# Designing a minibinder against a bacterial GyrI-like protein

The target, a bacterial GyrI-like small molecule binding domain-containing protein: MKDMDLLPRLKELYLPPAEDFVLVDVPDMRYVSIEGRGAADRSALDHAVKWLFAVIHPMKRIARQRMGKHFVEPPLEGLWWADDVQDFICGNREKLNWRMMIVYEPDWLTARMFKDGVAAAKARLGEPPAGLRLERYHEGLSVQIMHVGPPSAEAATIARLHREFLPAHNLVPNGHHHEIYLTDPNRVAPQKQKTVLRQPVRASCQARIGSSRFVEVNGLPRPHPSPSRADPGKPLIRR

The starting design, a 77-residue minibinder: MSKEKIREIIKELIEVFGGESRERLVEIYEELENSDLSEEILERFKKSAKEVQEEDMLTYNILLDLVELLEEEIESN

Structure prediction before any mutation:
């Protein structure tokens, strides 16, 4: 057994190439997460991020001291979506919903340890954001790329994904836009910033003619995953 | 965690990362192979971690975690 846990499938999930979109089948994973609305006022988002790390940092110390185990501090991740997809495409930040999250793997990190981490953070920070929770999320088949550059250049990459790559591969969106932040924007010049851009997808029904493809496509986008209470069930893993 | 185990972790990371991050990891790996663990070597690793902080936080955080493991190894001797 390793005494130091790296991020799950580090190269495949966190270090995609910058030159090309790649497919990945993202497994069911646990996250500490906080959901919110509106990005025009960054104070709620900044508060959420502060809390995510305030929970996880004591867990690193506890794991080392009590269990002789170590895990790499995970990067910040975010899911982004709008109730109206046009608000997402147009970048209407006041109407975006967000879920900021960090991975809570490996499996020896328990729900009890999460609750203890929250209690320790409350002693320093007061009451947690209302949406703070431990949850599982099975993102599934996705397309991703390493975006190197300023946030303003992400729109062009996202547009190329949706207008060119997905249609060319008979894929449609199947979940929330996902970003993994590998650089600190306060320390790194915009042109050197690194963000994994990921879009969950499914096969397009328009590429299949016949009764079996009709059953697979219902014409509705995959529902936004709701935060769920702890559910240890294992989802089906596709390869 | 022993120095040998830390070296094996670094070896795995060298296969994952490219560019300057890989170069820093190779330097650390080779130094640990050729030298006894010391405070001077530890300070060089801390400096190497700072050099990649502006490149990416994932590599930076991994190097900081490796520094902590090396500190613990020094203290346990």
């Amino acid at each position: 057994m390793k005494d130091m846990d790296l991020l799950p499938r580090l190269k495949e999930l966190y270090l995609p190439p910058a030159e090309d979109f790649v497919l990945v089948d993202v497994p069911d994973m646990r996250y500490v997460s906080i959901e919110g609305r509106g990005a025009a006022d960054r104070s709620a988002l900044d508060h959420a991020v502060k809390w995510l790390f305030a929970v996880i940092h004591p867990m690193k110390r506890i794991a080392r001291q009590r269990m002789g185990k170590h895990f790499v501090e995970p990067p910040l991740e975010g899911l982004w979506w709008a109730d109206d997809v046009q608000d997402f495409i147009c970048g209407n930040r006041e109407k975006l919903n967000w879920r900021m999250m960090i991975v809570y793997e490996p499996d020896w990190l328990t729900a009890r340890m999460f609750k203890d981490g929250v209690a320790a953070a409350k002693a320093r920070l007061g009451e947690p954001p209302a949406g703070l929770r431990l949850e599982r999320y099975h993102e599934g088949l996705s397309v991703q790329i390493m975006h190197v550059g300023p946030p303003s250049a992400e729109a062009a990459t996202i547009a190329r994904l949706h207008r060119e790559f997905l249609p060319a591969h008979n894929l449609v969106p199947n979940g929330h836009h996902h970003e993994i932040y590998l650089t600190d924007p306060n320390r790194v010049a915009p042109q050197k910033q690194k963000t994994v851009l990921r879009q969950p997808v499914r096969a397009s029904c328009q590429a299949r003619i016949g009764s079996s493809r009709f059953v697979e496509v219902n014409g509705l986008p995959r529902p936004h995953p709701s935060p769920s209470r702890a559910d240890p069930g294992k989802p089906l893993i596709r390869r | 965690m022993s120095k040998e185990k830390i070296r094996e972790i670094i070896k795995e990371l060298i296969e994952v990362f490219g560019g300057e991050s890989r170069e820093r990891l190779v330097e650390i790996y080779e130094e640990l192979e050729n030298s006894d663990l010391s405070e001077e070597i530890l300070e060089r690793f801390k400096k190497s971690a700072k050099e990649v902080q502006e490149e990416d936080m994932l590599t930076y955080n991994i190097l900081l975690d490796l520094v902590e493991l090396l500190e613990e190894e020094i203290e346990s001797n």

The site combines a nonpolar patch near the target's N-terminus (Met4, Leu6, Leu7, Leu10, Leu15), a helix bearing Lys60 and Arg64, a loop with His70, Val72 and Glu73, and another loop around Leu182. The binder meets it mainly through helices 1 and 4. All structures and binding outcomes here are computed, not measured.

Each variant is made from the best design so far, the incumbent, and compared with it. Below, residues belong to the binder unless identified as the target's.

## Variant 1

Q: What follows from Leu13 to Met, Gln53 to Ser, Glu68 to Leu and Leu69 to Val?

A: The modelled interface deteriorates, so the starting design stays. Position 13 loses target Leu6, position 53 loses target Arg187, and uncharged Leu68 cannot keep the salt bridge to target Arg64. Val69 retains target His70 and adds target Met4, apparently too little compensation.

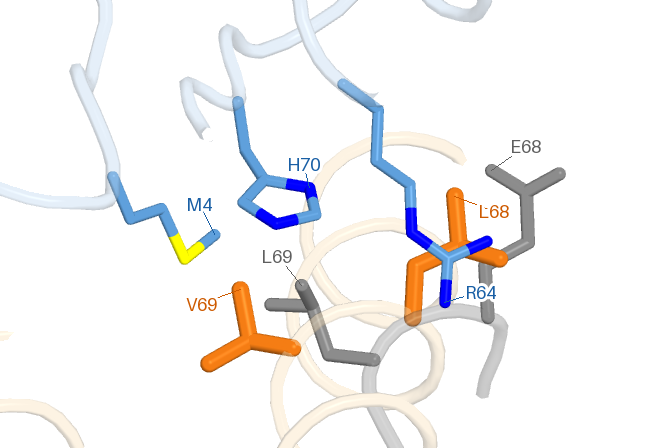
Leu69 to Val and Glu68 to Leu, with old side chains in gray, new ones in orange, and target Met4, Arg64 and His70 in blue. The close-ups each come from a single predicted structure, whose polar contacts are dashed; the text goes by what most predictions agree on, which may be fewer bonds.

## Variant 2

Q: What does Ile62 to Tyr, in helix 4, do?

A: The modelled interface improves greatly, and this variant becomes the incumbent. Isoleucine rests only against target Val72. Tyrosine keeps that contact, reaches target Met4, Leu6 and Leu10, and hydrogen-bonds to the backbone of target Leu7. Nearby, Asn61 gains a hydrogen bond to the backbone of target Glu73. The ring probably fills nonpolar space that isoleucine leaves open, while its hydroxyl finds a polar partner.

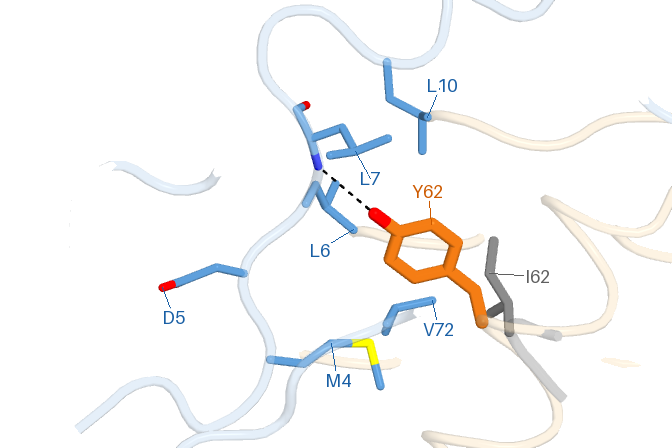
Ile62 to Tyr among target Met4, Leu6, Leu7, Leu10 and Val72.

## Variant 3

Q: How does the design fare with Glu12 to Met, Phe17 to Met, Asp65 to Glu and Leu66 to Arg?

A: It is far less likely to bind, by the model. No reliable placement emerges, so only the old contacts offer clues. Glu12 pairs with target Lys2, Phe17 covers target Leu10 and Leu15, and Asp65 hydrogen-bonds to target His70. Arg66 also puts a charge where leucine grazes target Met4. Any of these changes could contribute.

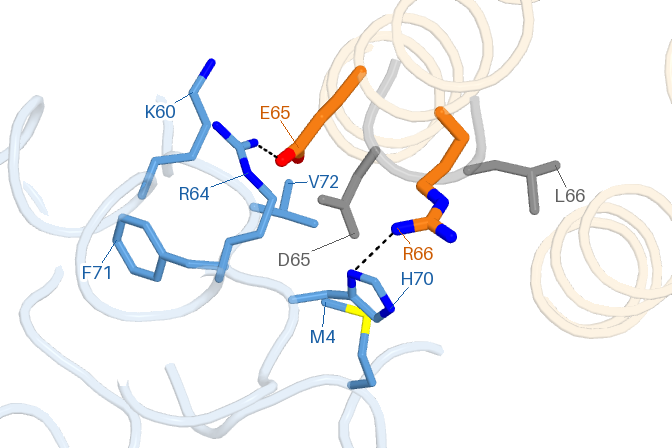
Asp65 to Glu and Leu66 to Arg, with target Met4, Lys60, Arg64, His70 and Val72.

## Variant 4

Q: What is the effect of Glu55 to Lys, in helix 3?

A: The model finds binding less likely, and the change is dropped. Glutamate lightly brushes target Thr183 and Lys194. Lysine also skims target Leu182 and Val188, but neighboring Asp56 loses target Leu182. Turning a negative charge positive near target Lys194 plausibly replaces attraction with repulsion.

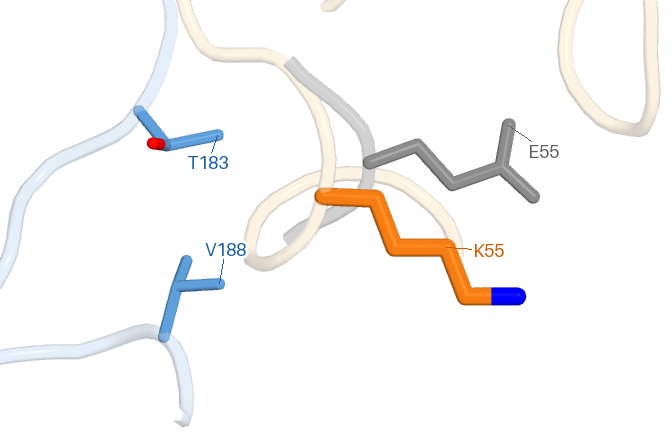
Glu55 to Lys beside target Thr183 and Val188.

## Variant 5

Q: What comes of Phe17 to Asn, Gln53 to Val, Glu54 to Pro and Glu68 to Gly?

A: Predicted binding becomes much less likely, and the binder's position is uncertain. The changes remove the ring lying on target Leu10 and Leu15 and the acid paired with target Lys60 and Arg64. Proline may also distort helix 3 where Glu54 meets target Val188. These effects cannot be separated.

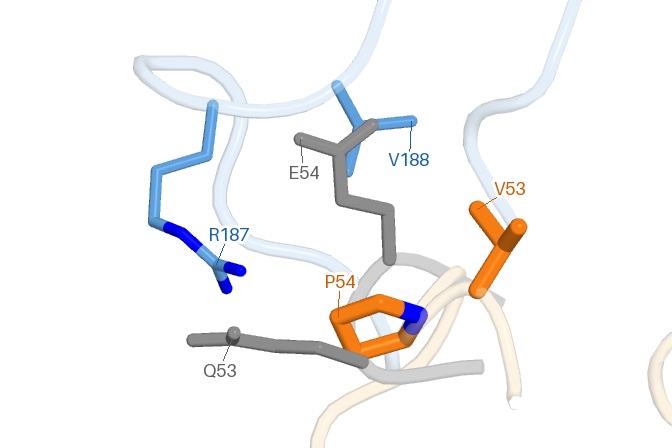
Glu54 to Pro and Gln53 to Val, with target Arg187 and Val188.

## Variant 6

Q: What happens with Met57 to Gln, at the start of helix 4?

A: The modelled interface deteriorates sharply, and the incumbent stands. The backbone hydrogen bond to target Leu182 survives, but methionine's packing against target Leu182 and Thr183 disappears. Leu58 also loses target Tyr14 and Leu182. In this design, the more polar side chain seems to loosen its surroundings.

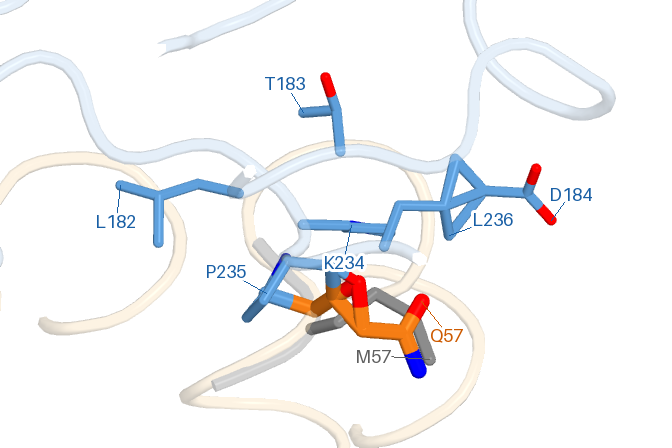
Met57 to Gln near target Leu182, Thr183 and Asp184.

## Variant 7

Q: What results from Glu27 to Lys, Val52 to Ser, Met57 to Gln and Asp65 to Gly?

A: The modelled interface improves, and all four changes enter the incumbent. Positions 27 and 52 have no lasting target contact before or after. Gln57 again keeps only its backbone bond, and Gly65 gives up aspartate's packing and its hydrogen bond to target His70. Elsewhere, amid some losses, Asp56 gains a salt bridge to target Lys194, Leu58 reaches target Leu15, and Leu13 shifts from target Met4 to target Leu6.

Removing a side chain at 65 might let the binder settle differently, but no single change can be credited. The comparison with variant 6 shows that a change harmful alone can be tolerated in combination.

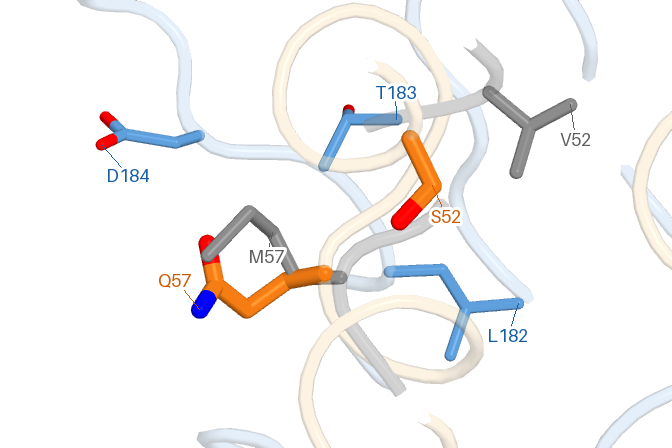
Met57 to Gln and Val52 to Ser, with target Leu182, Thr183 and Asp184.

## Variant 8

Q: How do Val16 to Arg, Gln57 to Val, Leu64 to Gln and Leu66 to Tyr play out?

A: By the model, this variant is far less likely to bind. Val57 adds contact with target Pro75, Leu182 and Thr183, and Tyr66 keeps target Met4. However, Arg16 trades target Leu10 and Lys11 for target Leu6, and the Asp56 salt bridge disappears. Replacing valine with a long, charged residue at the nonpolar patch may outweigh the gains.

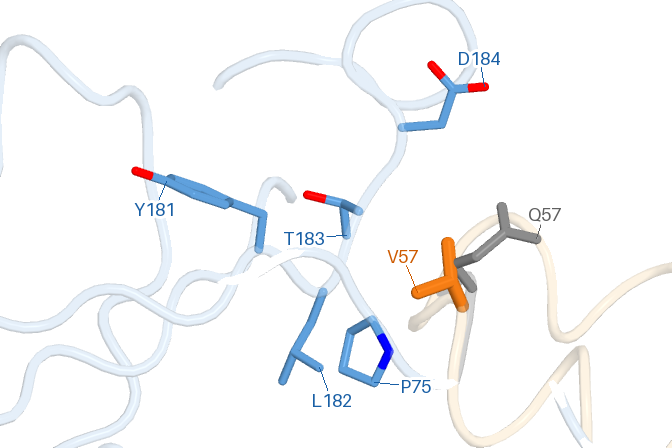
Gln57 to Val with target Pro75, Leu182 and Thr183.

## Variant 9

Q: What does Phe17 to Arg, in the loop after helix 1, do?

A: The modelled interface deteriorates badly. Phenylalanine lies against target Leu10 and Leu15, whereas arginine finds no stable partner. Leu58 also loses target Leu15, and Asp56 loses target Lys194. Leucine side chains offer a charge nothing in exchange for shedding water, which probably explains the poor match.

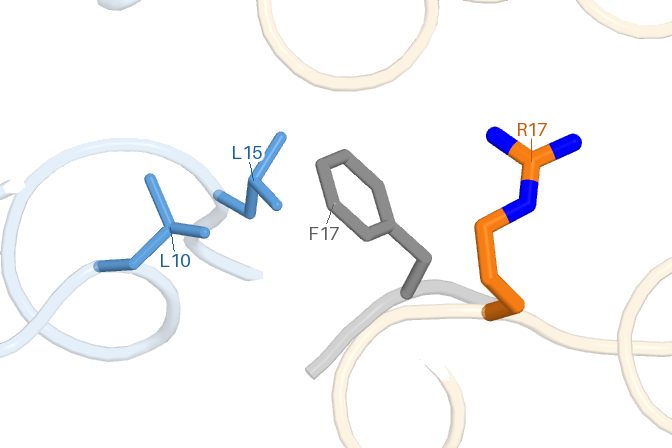
Phe17 to Arg with target Leu10 and Leu15.

## Variant 10

Q: What follows from Asp56 to Leu, Leu58 to Tyr, Tyr62 to Asn and Glu72 to Asn?

A: Binding is far less likely in the model, which cannot settle on an arrangement. The acids paired with target Lys194 and Arg64 are gone. Asn62 is probably too short to replace tyrosine, while Tyr58 may crowd the space leucine occupies among target Leu10, Leu15 and Leu182.

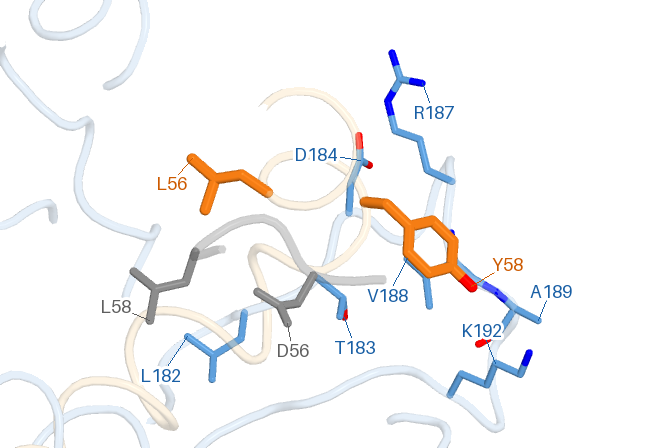
Leu58 to Tyr and Asp56 to Leu, overlaid on the incumbent's pose, with target Leu182, Thr183, Asp184 and Val188.

## Variant 11

Q: How does Asn61 to Glu, in helix 4, fare?

A: The modelled interface deteriorates. Asparagine's amide can donate a hydrogen bond to the backbone of target Glu73; glutamate cannot, and it brings a like charge close to that residue. It does form a salt bridge with target Lys60, but Glu68 loses its own bridge to that lysine, so the new pairing probably adds little.

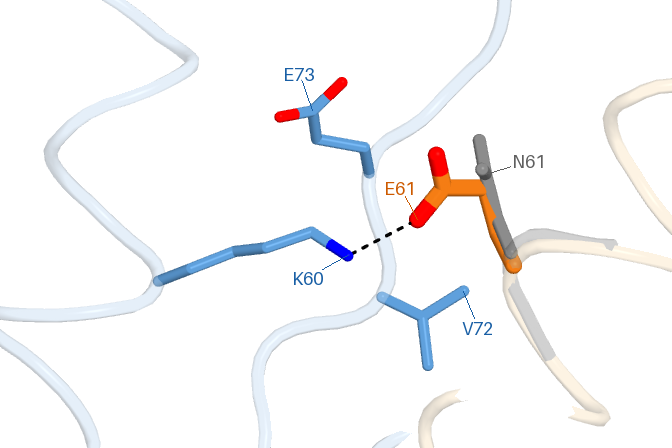
Asn61 to Glu with target Lys60, Val72 and Glu73.

## Variant 12

Q: What happens with Gln57 to Lys, Asn61 to Asp, Leu66 to Met and Glu68 to Asp?

A: The design becomes much less likely to bind, by the model. Lys57 pairs with target Glu73, but Asp61 sets a negative charge beside that same acid and loses the hydrogen bond. Met66 only grazes target Met4. The shorter Asp68 keeps target Lys60 but loses target Arg64 and His70, and Glu71 also parts from that arginine. Reach may matter as well as charge.

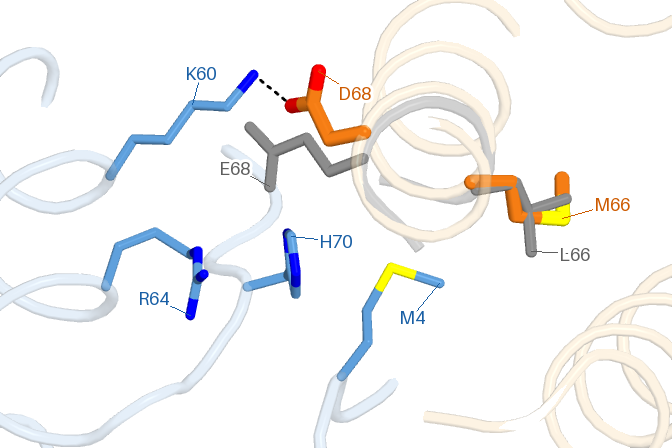
Glu68 to Asp and Leu66 to Met, with target Met4, Lys60, Arg64 and His70.

## Variant 13

Q: What comes of Val16 to Ile, Gln53 to Met, Asn61 to Val and Tyr62 to Asp?

A: The predicted chance of binding falls steeply, leaving no trustworthy complex to inspect. Asp62 substitutes a small charged group for the ring among target Leu6, Leu10 and Val72, and the Val61 side chain cannot hydrogen-bond to target Glu73. Variant 2 makes the loss of tyrosine a likely cause, though it is not isolated here.

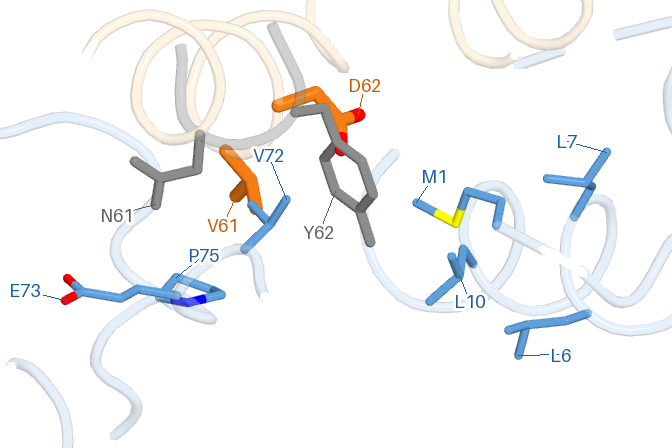
Tyr62 to Asp and Asn61 to Val, with target Leu6, Leu7, Leu10, Val72 and Glu73.

## Variant 14

Q: What is the effect of Gln57 to Asp?

A: The modelled interface holds about level, and the incumbent keeps Gln57. Both residues engage the target only through a backbone-to-backbone hydrogen bond with its Leu182. That bond uses no side-chain atoms, which plausibly explains the tolerance.

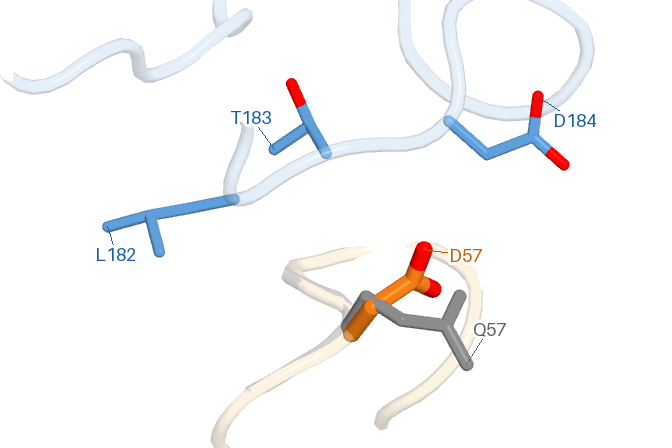
Gln57 to Asp beside target Leu182, Thr183 and Asp184.

## Variant 15

Q: What results from Glu12 to Phe, Glu15 to Asn, Glu68 to His and Glu71 to Arg?

A: The modelled interface deteriorates greatly. Phe12 meets target Leu6 but forfeits the salt bridge to target Lys2, while Asn15 preserves a backbone hydrogen bond to target Lys11. His68 still touches target His70 but no longer pairs with target Lys60 or Arg64, and Arg71 loses target Arg64. Stripping acids from opposite these basic residues is the likely cost.

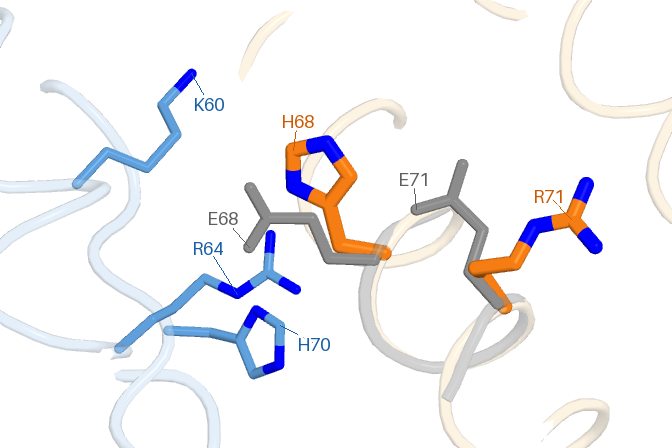
Glu68 to His and Glu71 to Arg, with target Lys60, Arg64 and His70.

## Variant 16

Q: What does Phe17 to Leu do?

A: The model makes binding far less likely. Leucine loses target Leu10 and only brushes target Leu15. As with Arg17, Leu58 slips off target Leu15 and Asp56 loses its salt bridge. Being nonpolar is apparently not enough here: the ring's size and shape seem to matter too.

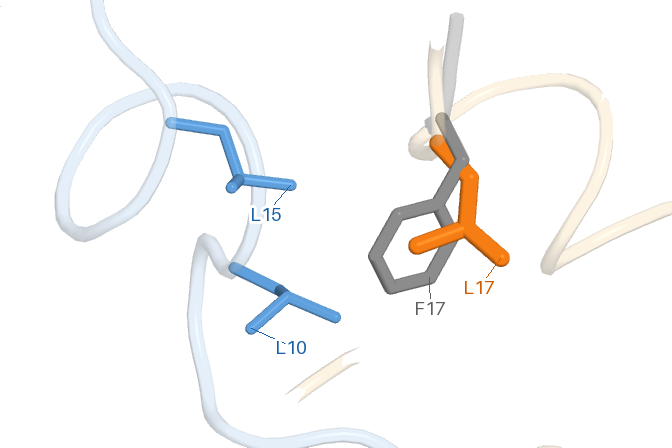
Phe17 to Leu with target Leu10 and Leu15.

## Variant 17

Q: How does Gln57 to Met fare?

A: Predicted binding is essentially unchanged, and the incumbent stays. Methionine keeps the backbone bond to target Leu182 and adds contact with target Thr183 and Asp184, without evident benefit. The reverse change is very costly in variant 6, so methionine's value appears to depend on the surrounding sequence. The contacts do not fully explain why.

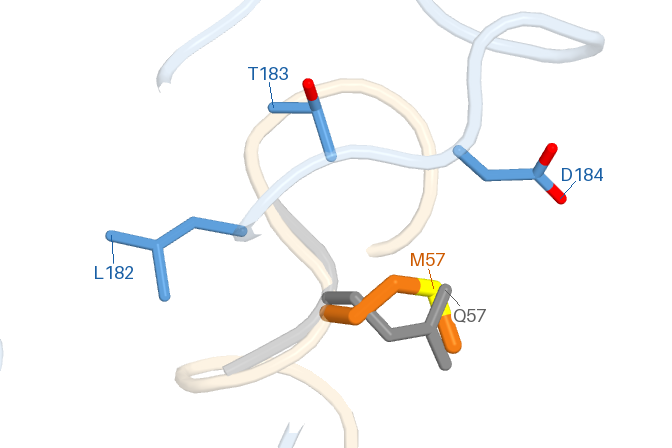
Gln57 to Met beside target Leu182, Thr183 and Asp184.

## The final design

The best design is variant 7, which the model finds far more likely to bind than the start. It carries Glu27 to Lys, Val52 to Ser, Met57 to Gln, Ile62 to Tyr and Asp65 to Gly.

Its sequence: MSKEKIREIIKELIEVFGGESRERLVKIYEELENSDLSEEILERFKKSAKESQEEDQLTYNYLLGLVELLEEEIESN

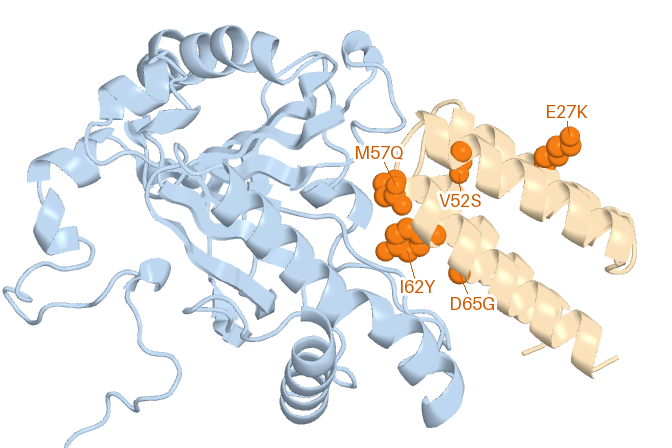
The final complex, with the target pale blue, the binder pale orange, and side chains that differ from the start as orange spheres.

## What this target wants

The predictions most clearly favor aromatic residues against the target's leucine patch: Phe17, and Tyr62 with its hydrogen bond to the target backbone. Nonpolar Leu13, Val16 and Leu58 surround them, although their individual contributions are untested.

Around that core, the model prefers a neutral hydrogen-bond donor, Asn61, beside target Glu73. Combined changes also suggest keeping glutamates at 68, 71 and 72 facing target Lys60, Arg64 and His70, and acids at 12 and 56 facing target Lys2 and Lys194. Position 57 holds target Leu182 through its backbone and accepts Gln, Asp or Met in the final design, though not necessarily in other settings.

The predictions disfavor a smaller or charged residue at 17, an acid at 61 and lysine at 55. They also go against every combination tried that removes Tyr62 or Glu68.